Interviewer: What is the target?

Designer: An XRE family transcriptional regulator from Nevskiaceae, possibly just one domain of it. The site is mostly helical, with one surface running from Asp11 to Ala26 and another from Ala73 to Ile82.

Interviewer: The target sequence is: MPRSRKSRYADEYRVLLELLADARIASGITQVELSKKTGTSQGMLSKIERGVVRIDMADLLDYIDGIGADPIAFMTSYLKAIGWKPSGKKRKS

The starting binder, a nanobody numbered sequentially along its chain, is: QVQLQESGGGLVQAGGSLRLSCAASGSISSSDPMGWYRQAPGKQREFVAISALTGNGVAGSVKGRFTISRDNAKNTVYLQMNSLEPEDTAVYYCNVFHDSERYWGQGTQVTVSA

Structure prediction before any mutation:
């Protein structure tokens, strides 16, 4: 059964995983090496990168730290990649 | 619309060098992650390089031989490929993350002869 052709939230999450995997590979850190640094098993890291298991914020920060990247820079890059904007807040209408 | 224009591919002998370029148009900014993937015949598309706010990096298989750089004024990324080997033969695809999508160029063929 095909999924919806496009879902904004599914696309945003897929972008997160793709950026994470790209960043890990670019850093030269294997899933096995990252598992030793984070305590998350290699099998779990594989499932996370493939989208089988969702990553929570704590595991995300551990992942980014484990590959030697700056979490602030990574999150900024991600927010730009998804075109994130704060909700429109009107001070007056 | 995002448009990606690759150039610089071609035929080169082993040990040679090539420089790929990819210019992004539309609303791409310097903070949108850009990079390169490649796909050899019969294989899945694989990561080669990324330029993002987290920094520049390349896949381990090309580390020391390939370098990615970015000219933010032109919204252009470059892939400098040195010490090319026949195993580097592939279609090289530029890509950018923008607006919750990963956009791909049409690809440029790199062929490395023995």
């Amino acid at each position: 059964m095909p999924r919806s052709r496009k879902s904004r939230y599914a696309d945003e999450y897929r972008v997160l995983l793709e950026l994470l995997a790209d960043a890990r590979i670019a850093s030269g850190i294997t899933q096995v090496e990252l598992s030793k640094k984070t305590g998350t098993s290699q099998g779990m890291l594989s499932k996370i990168e493939r989208g089988v298991v969702r990553i929570d914020m704590a595991d995300l920060l551990d992942y980014i730290d484990g590959i030697g990247a700056d979490p602030i820079a990574f999150m900024t890059s991600y927010l730009k990649a998804i075109g994130w904007k704060p909700s429109g807040k009107k001070r007056k209408s | 619309q995002v448009q990606l224009q690759e150039s610089g591919g071609g035929l080169v002998q082993a040990g040679g060098s090539l420089r790929l370029s990819c210019a992004a148009s539309g609303s791409i900014s310097s903070s949108d992650p850009m990079g390169w993937y490649r796909q050899a015949p019969g294989k899945q598309r694989e990561f080669v390089a990324i330029s993002a706010l987290t920094g520049n990096g390349v896949a381990g298989s090309v580390k020391g031989r390939f370098t990615i750089s970015r000219d933010n004024a032109k919204n252009t990324v470059y892939l400098q490929m040195n010490s090319l080997e026949p195993e580097d033969t592939a279609v090289y695809y530029c890509n950018v993350f923008h607006d919750s999508e990963r956009y791909w160029g049409q690809g440029t063929q790199v062929t490395v002869s023995a």

How do they meet?

Designer: The binder's framework residues Tyr37 and Phe47 sit against the target's Asp22. CDR1 and CDR2 reach Leu19 and the second helical surface, while CDR3 makes backbone hydrogen bonds with Ala81 and salt bridges to Glu18 and Asp22. All structures and outcomes here are computed, not measured.

Interviewer: Substitutions are always in the binder, and the baseline is the best design so far. How does serine 100 to threonine rank?

Designer: Below the baseline, in prediction. Ser100, in CDR3, hydrogen-bonds to the backbone of the target's Ala81 and Ile82. Threonine's branch may crowd that spot, but the variant has no reliable pose to confirm it.

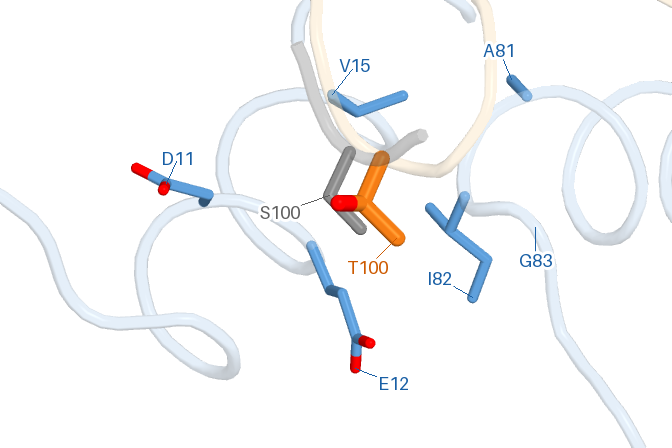
Serine 100 to threonine overlaid on the baseline pose near Ala81 and Ile82, with the old side chain gray, the new orange and target residues blue. Dashes in these pictures mark polar contacts in a single prediction; some don't hold up in repeat predictions, and the text doesn't count them.

Interviewer: Do proline 33 to arginine, leucine 53 to phenylalanine and arginine 102 to histidine give better affinity?

Designer: No, poorer predicted affinity. The original residues meet the target's Leu19, Thr76 and Glu18/Asp22 respectively. Histidine is shorter than arginine and mostly neutral, so it may forfeit the salt bridges, though the new pose is uncertain.

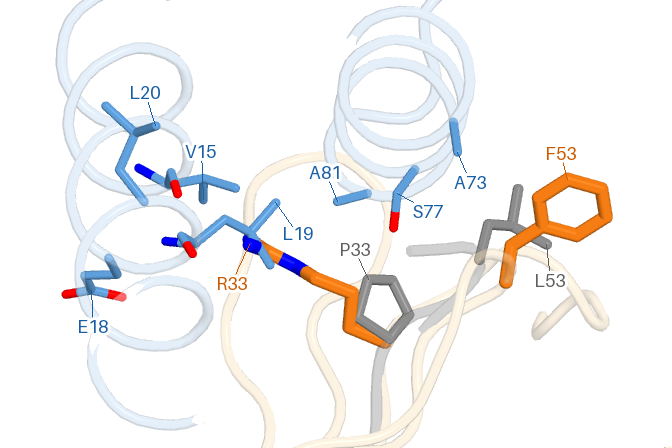
Proline 33 to arginine and leucine 53 to phenylalanine, overlaid on the baseline pose near Leu19 and Ser77.

Interviewer: Is binding worse or better with leucine 53 to isoleucine, valine 58 to leucine, aspartate 99 to serine and glutamate 101 to arginine?

Designer: Worse, the model suggests. Removing Glu101's like charge near the target's Asp11 looks sensible, but no dependable pose emerges, and the four effects can't be separated.

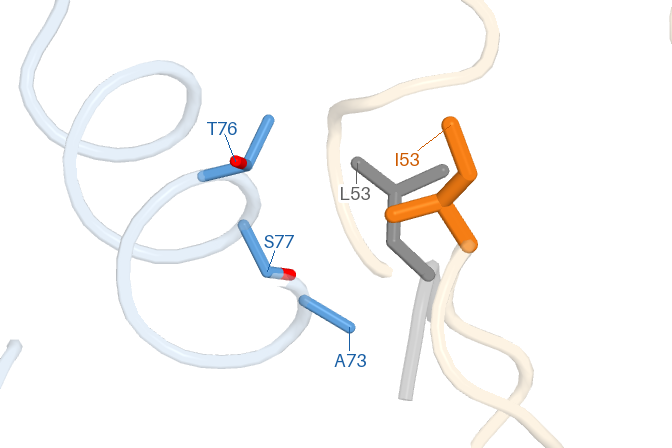
Leucine 53 to isoleucine, overlaid on the baseline pose beside Ala73, Thr76 and Ser77.

Interviewer: Tell me if phenylalanine 97 to aspartate, aspartate 99 to lysine and arginine 102 to proline compromise binding.

Designer: Yes, predicted binding is compromised, and the placement is uncertain. Phe97 covers the target's Val15, Glu18, Leu19 and Ala81, a largely nonpolar patch ill suited to aspartate. Proline also cannot replace Arg102's salt bridges.

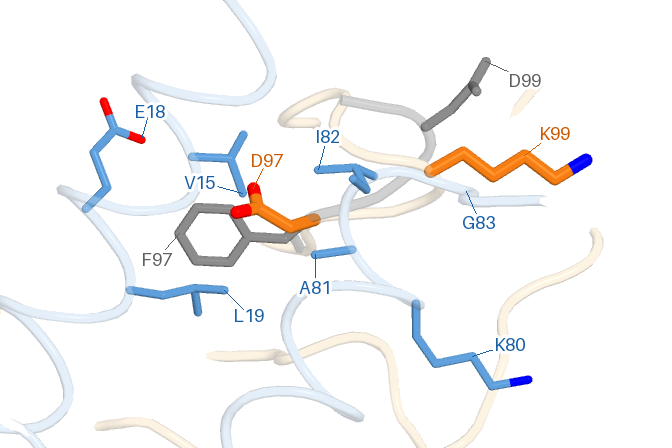
Phenylalanine 97 to aspartate and aspartate 99 to lysine, overlaid on the baseline pose near Val15, Leu19 and Ala81.

Interviewer: Stronger or weaker with serine 31 to threonine, valine 58 to leucine and serine 100 to valine?

Designer: Weaker, as modelled, without a trustworthy pose. Ser31 rests on the target's Lys80, and Val58 is peripheral. Valine at 100 branches like threonine, so crowding is again a suspect.

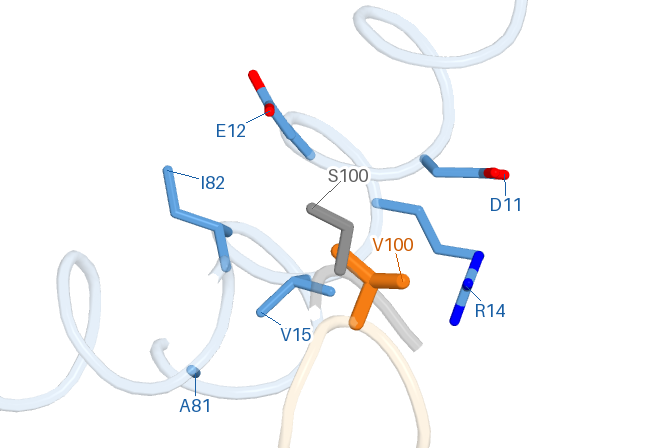
Serine 100 to valine, with Asp11, Ala81 and Ile82.

Interviewer: Does valine 58 to tyrosine alone improve complementarity?

Designer: No, computed binding worsens. Val58, in CDR2, only grazes the target's Ile25 and Ala26. The tyrosine variant finds no convincing pose, so contacts don't explain the loss.

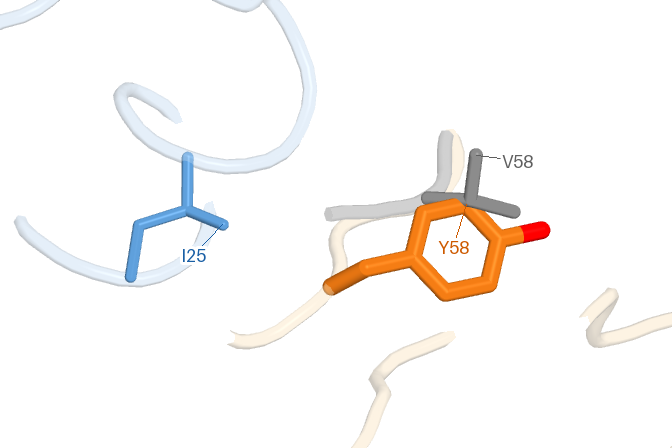
Valine 58 to tyrosine, beside Ile25.

Interviewer: Where does threonine 54 to methionine rank?

Designer: Far above the baseline in prediction, and it is carried forward. Thr54, in CDR2, touches the target's Ala73 and Phe74. Methionine keeps both, adds Leu19, Ala23 and Ser77, and hydrogen-bonds to Ser77 through its backbone. Its long, flexible side chain probably fills nonpolar space between the helices that threonine can't reach.

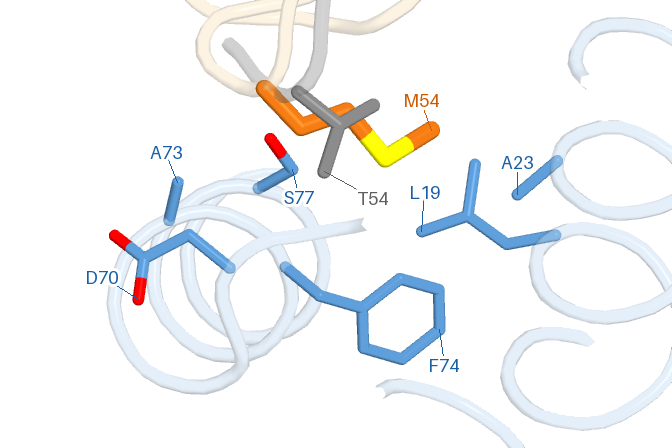
Threonine 54 to methionine, among Leu19, Ala23, Ala73, Phe74 and Ser77.

Interviewer: Is affinity better with aspartate 32 to asparagine, glycine 55 to leucine, phenylalanine 97 to leucine and glutamate 101 to arginine?

Designer: Yes, better predicted affinity, and all four join the baseline. Asn32 hydrogen-bonds to the backbone of the target's Lys80, which aspartate only brushed. Leu55 reaches Ala23, where glycine had no steady contact, and Leu97 keeps Val15 and Leu19. There are losses too: Arg101 gives up the salt bridge glutamate has by now formed with Arg3, and Met54 leaves Leu19, Ala23 and Phe74. No single substitution can take the credit.

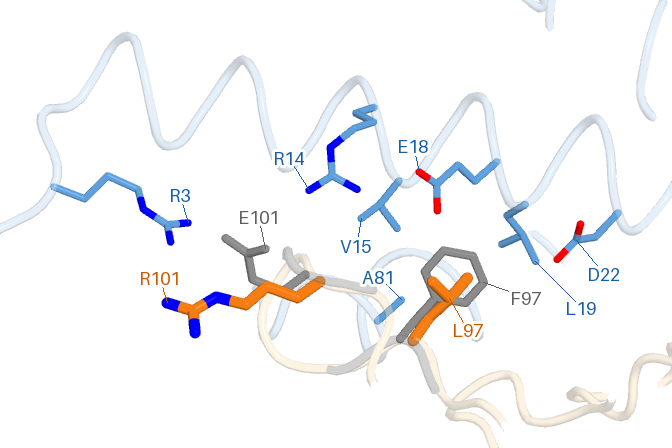
Phenylalanine 97 to leucine and glutamate 101 to arginine, with Arg3, Val15 and Leu19.

Interviewer: Worse or better with serine 31 to aspartate, valine 58 to tyrosine, leucine 97 to phenylalanine and aspartate 99 to asparagine?

Designer: Most likely worse, by the prediction. Phe97 regains the target's Glu18 and Ala81, Asn99 keeps the backbone bond to Ala81, and Tyr58 stays marginal. However, position 31 loses a backbone bond to Ser77, and Leu53 leaves Ala73, which may outweigh the gains.

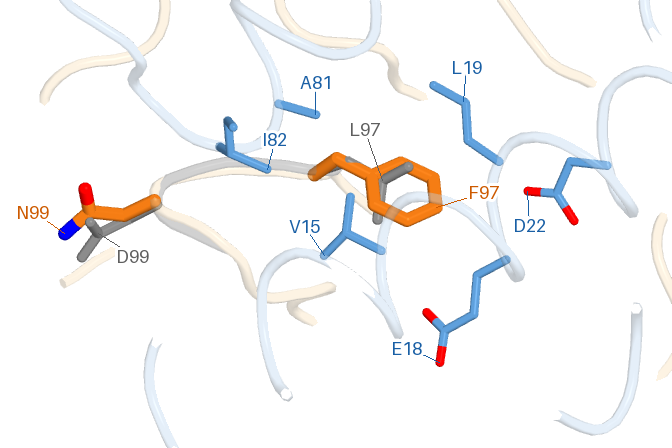
Leucine 97 to phenylalanine and aspartate 99 to asparagine, with Glu18, Leu19 and Ala81.

Interviewer: Does arginine 102 to lysine compromise binding?

Designer: Yes, in the model. Arginine bridges the target's Glu18 and Asp22, while lysine holds only Glu18. The charge is the same, so arginine's broad, forked tip seems to matter.

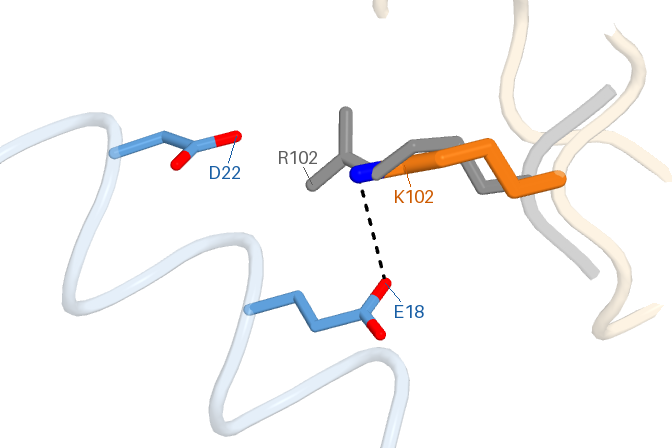
Arginine 102 to lysine, facing Glu18 and Asp22.

Interviewer: Is the variant with serine 31 to threonine, histidine 98 to tryptophan and serine 100 to alanine stronger or weaker?

Designer: Stronger, as predicted, and it becomes the baseline. Ala100 keeps the target's Asp11 and the Ala81 backbone bond, adding Glu12 and Ile82. The binder's Asp99 gains a salt bridge and backbone bond to Arg3. Thr31 loses its Ser77 bond, and Trp98, like histidine, hardly meets Ala81. Alanine's snug fit is a plausible cause, though it isn't tested alone.

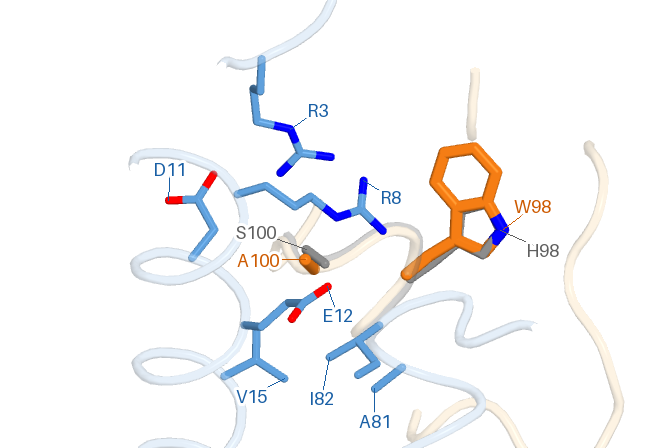
Serine 100 to alanine and histidine 98 to tryptophan, with Arg3, Asp11, Glu12 and Ile82.

Interviewer: Do glycine 57 to leucine, aspartate 99 to glutamate and arginine 101 to alanine improve complementarity?

Designer: No, predicted binding worsens greatly. Leu57 gains packing on the target's Ala23 and Ala26, but Glu99 bridges only Arg8, where aspartate also bridges Arg3. Alanine removes the salt bridge Arg101 now makes with Asp11, and the binder's Pro33 loses Leu19.

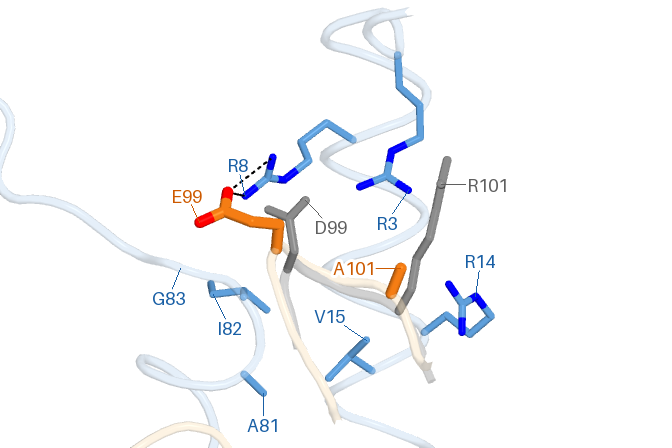
Aspartate 99 to glutamate and arginine 101 to alanine, with Arg3, Arg8 and Val15.

Interviewer: How would you rank threonine 31 to glutamate, proline 33 to leucine, leucine 53 to isoleucine and arginine 101 to tryptophan?

Designer: Below the baseline, as computed. Glu31 gains a salt bridge to the target's Lys80, but Leu33 largely loses proline's packing on Leu19, Ser77 and Ala81. Ile53 leaves Ala73, and Trp101 lies against Asp11 without pairing with its charge.

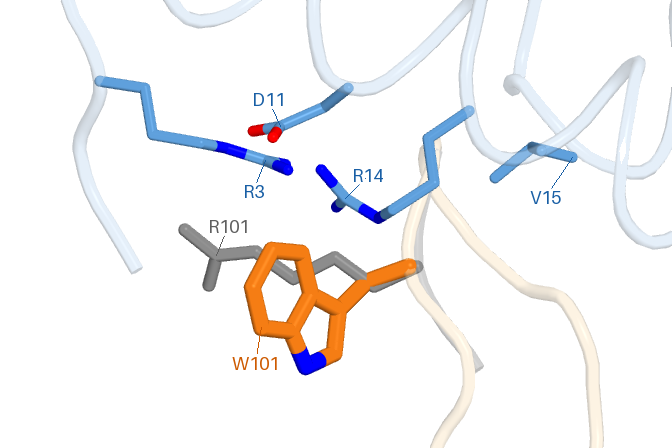
Arginine 101 to tryptophan, near Asp11 and Arg14.

Interviewer: Does alanine 100 to valine give better affinity?

Designer: No, far poorer predicted affinity. Valine touches more of the target, adding Arg8 and Arg14, yet the binder's Asp99 loses Arg3 and its Arg101 loses the Asp11 salt bridge. The extra bulk apparently displaces its neighbours, which fits the earlier threonine result.

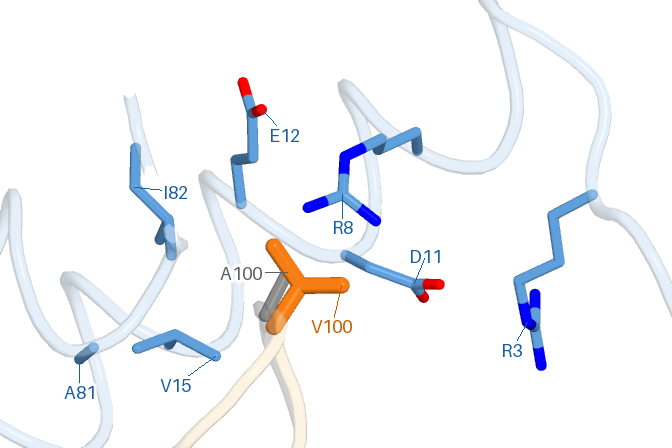
Alanine 100 to valine, among Arg3, Arg8, Asp11 and Ile82.

Interviewer: Worse or better with threonine 31 to isoleucine, leucine 53 to phenylalanine, methionine 54 to threonine and alanine 100 to leucine?

Designer: Much worse, the prediction says. Ile31 and Phe53 broaden their contacts, but Thr54 loses methionine's hold on the target's Ala73. Leu100 reaches Arg8 and Arg14 as valine does, and Asp99 again parts from Arg3, suggesting the same crowding.

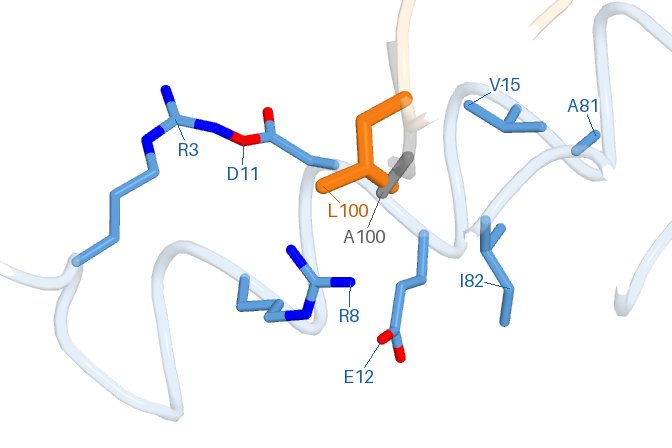
Alanine 100 to leucine, among Arg3, Arg8, Asp11 and Ile82.

Interviewer: Tell me if aspartate 99 to glutamate alone compromises binding.

Designer: No, predicted binding is about the same, and the baseline keeps aspartate. Glutamate drops the salt bridge to the target's Arg3 but retains the one to Arg8 and both backbone bonds. The earlier large loss involving Glu99 therefore probably depends on its companion substitutions.

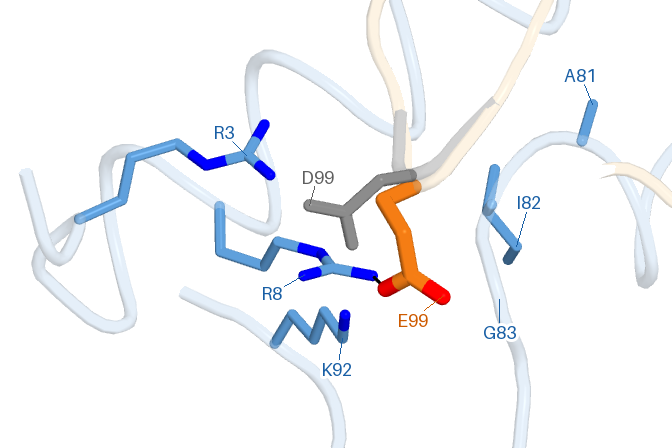
Aspartate 99 to glutamate, with Arg3, Arg8 and Ala81.

Interviewer: Stronger or weaker with leucine 53 to tyrosine, glycine 57 to serine, alanine 59 to lysine and arginine 101 to leucine?

Designer: Far weaker, as modelled. Tyr53 keeps leucine's contacts, Ser57 adds a hydrogen bond to the backbone of the target's Ala26, and Lys59 stays peripheral. But Leu101 cannot pair with Asp11, and Leu55 leaves Ala23. Either loss could contribute.

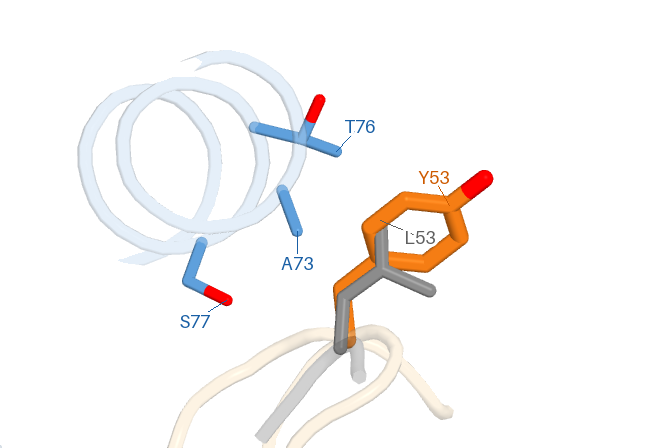
Leucine 53 to tyrosine, against Ala73, Thr76 and Ser77.

Interviewer: Do threonine 31 to alanine, proline 33 to phenylalanine and alanine 59 to serine improve the fit?

Designer: No, computed binding worsens sharply. Ala31 restores a backbone bond to the target's Ser77, and Ser59 changes little, but Phe33 lacks proline's Ala81 contact. Leu53 loses Ala73 and its Ser77 bond, and Arg101 its Asp11 bridge, perhaps because the large ring shifts the binder.

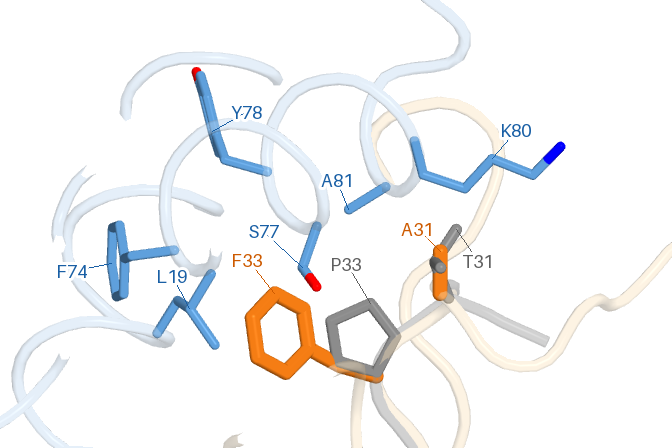
Proline 33 to phenylalanine and threonine 31 to alanine, near Leu19, Ser77 and Lys80.

Interviewer: How do threonine 31 to lysine, proline 33 to leucine, glycine 57 to arginine and arginine 101 to tyrosine rank?

Designer: Far below the baseline in prediction, with no reliable pose. Lys31 might repel the target's Lys80, and both proline's packing and arginine's salt bridge are at stake, but the cause remains unresolved.

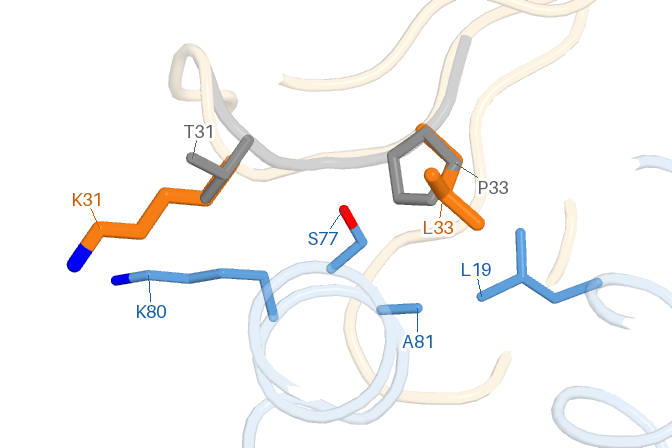
Proline 33 to leucine and threonine 31 to lysine, overlaid on the baseline pose near Leu19 and Lys80.

Interviewer: Which design is best overall?

Designer: The one carrying Thr31, Asn32, Met54, Leu55, Leu97, Trp98, Ala100 and Arg101. It is predicted to bind far better than the start, with a confidently modelled interface.

Its sequence is: QVQLQESGGGLVQAGGSLRLSCAASGSISSTNPMGWYRQAPGKQREFVAISALMLNGVAGSVKGRFTISRDNAKNTVYLQMNSLEPEDTAVYYCNVLWDARRYWGQGTQVTVSA

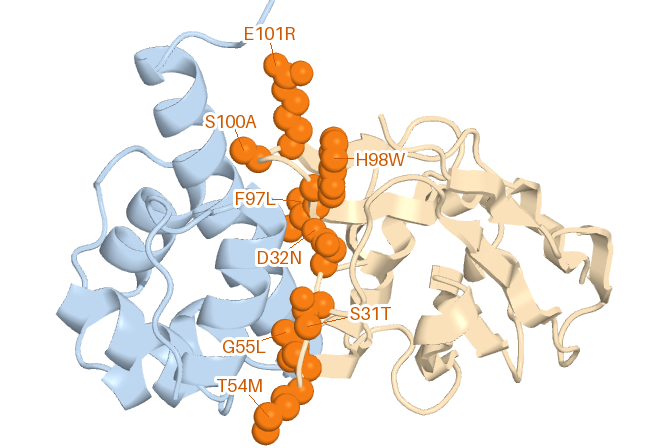
The final complex, with the target pale blue, the binder pale orange and side chains that differ from the start as orange spheres.

Interviewer: What does this target want from a binder?

Designer: The predictions favor nonpolar cover across its helices: methionine at binder position 54, the clearest single gain, supported by Leu53, Leu55, Leu97 and compact Pro33. Tyr37 and Phe47 hold the area around the target's Asp22, and Asn32 bonds to Lys80's backbone.

In CDR3, they favor either acid at 99 facing the target's arginines, a small residue at 100, and backbone pairing with Ala81. Arginine at 102 spans Glu18 and Asp22, and arginine at 101 pairs with Asp11, though that position is never varied alone.

They disfavor branching or bulk at 100 and even lysine at 102. Variants replacing Pro33, Leu53 or Gly57 also fare worse, always alongside other changes. Above all, avoid adding contacts at the cost of neighbouring salt bridges.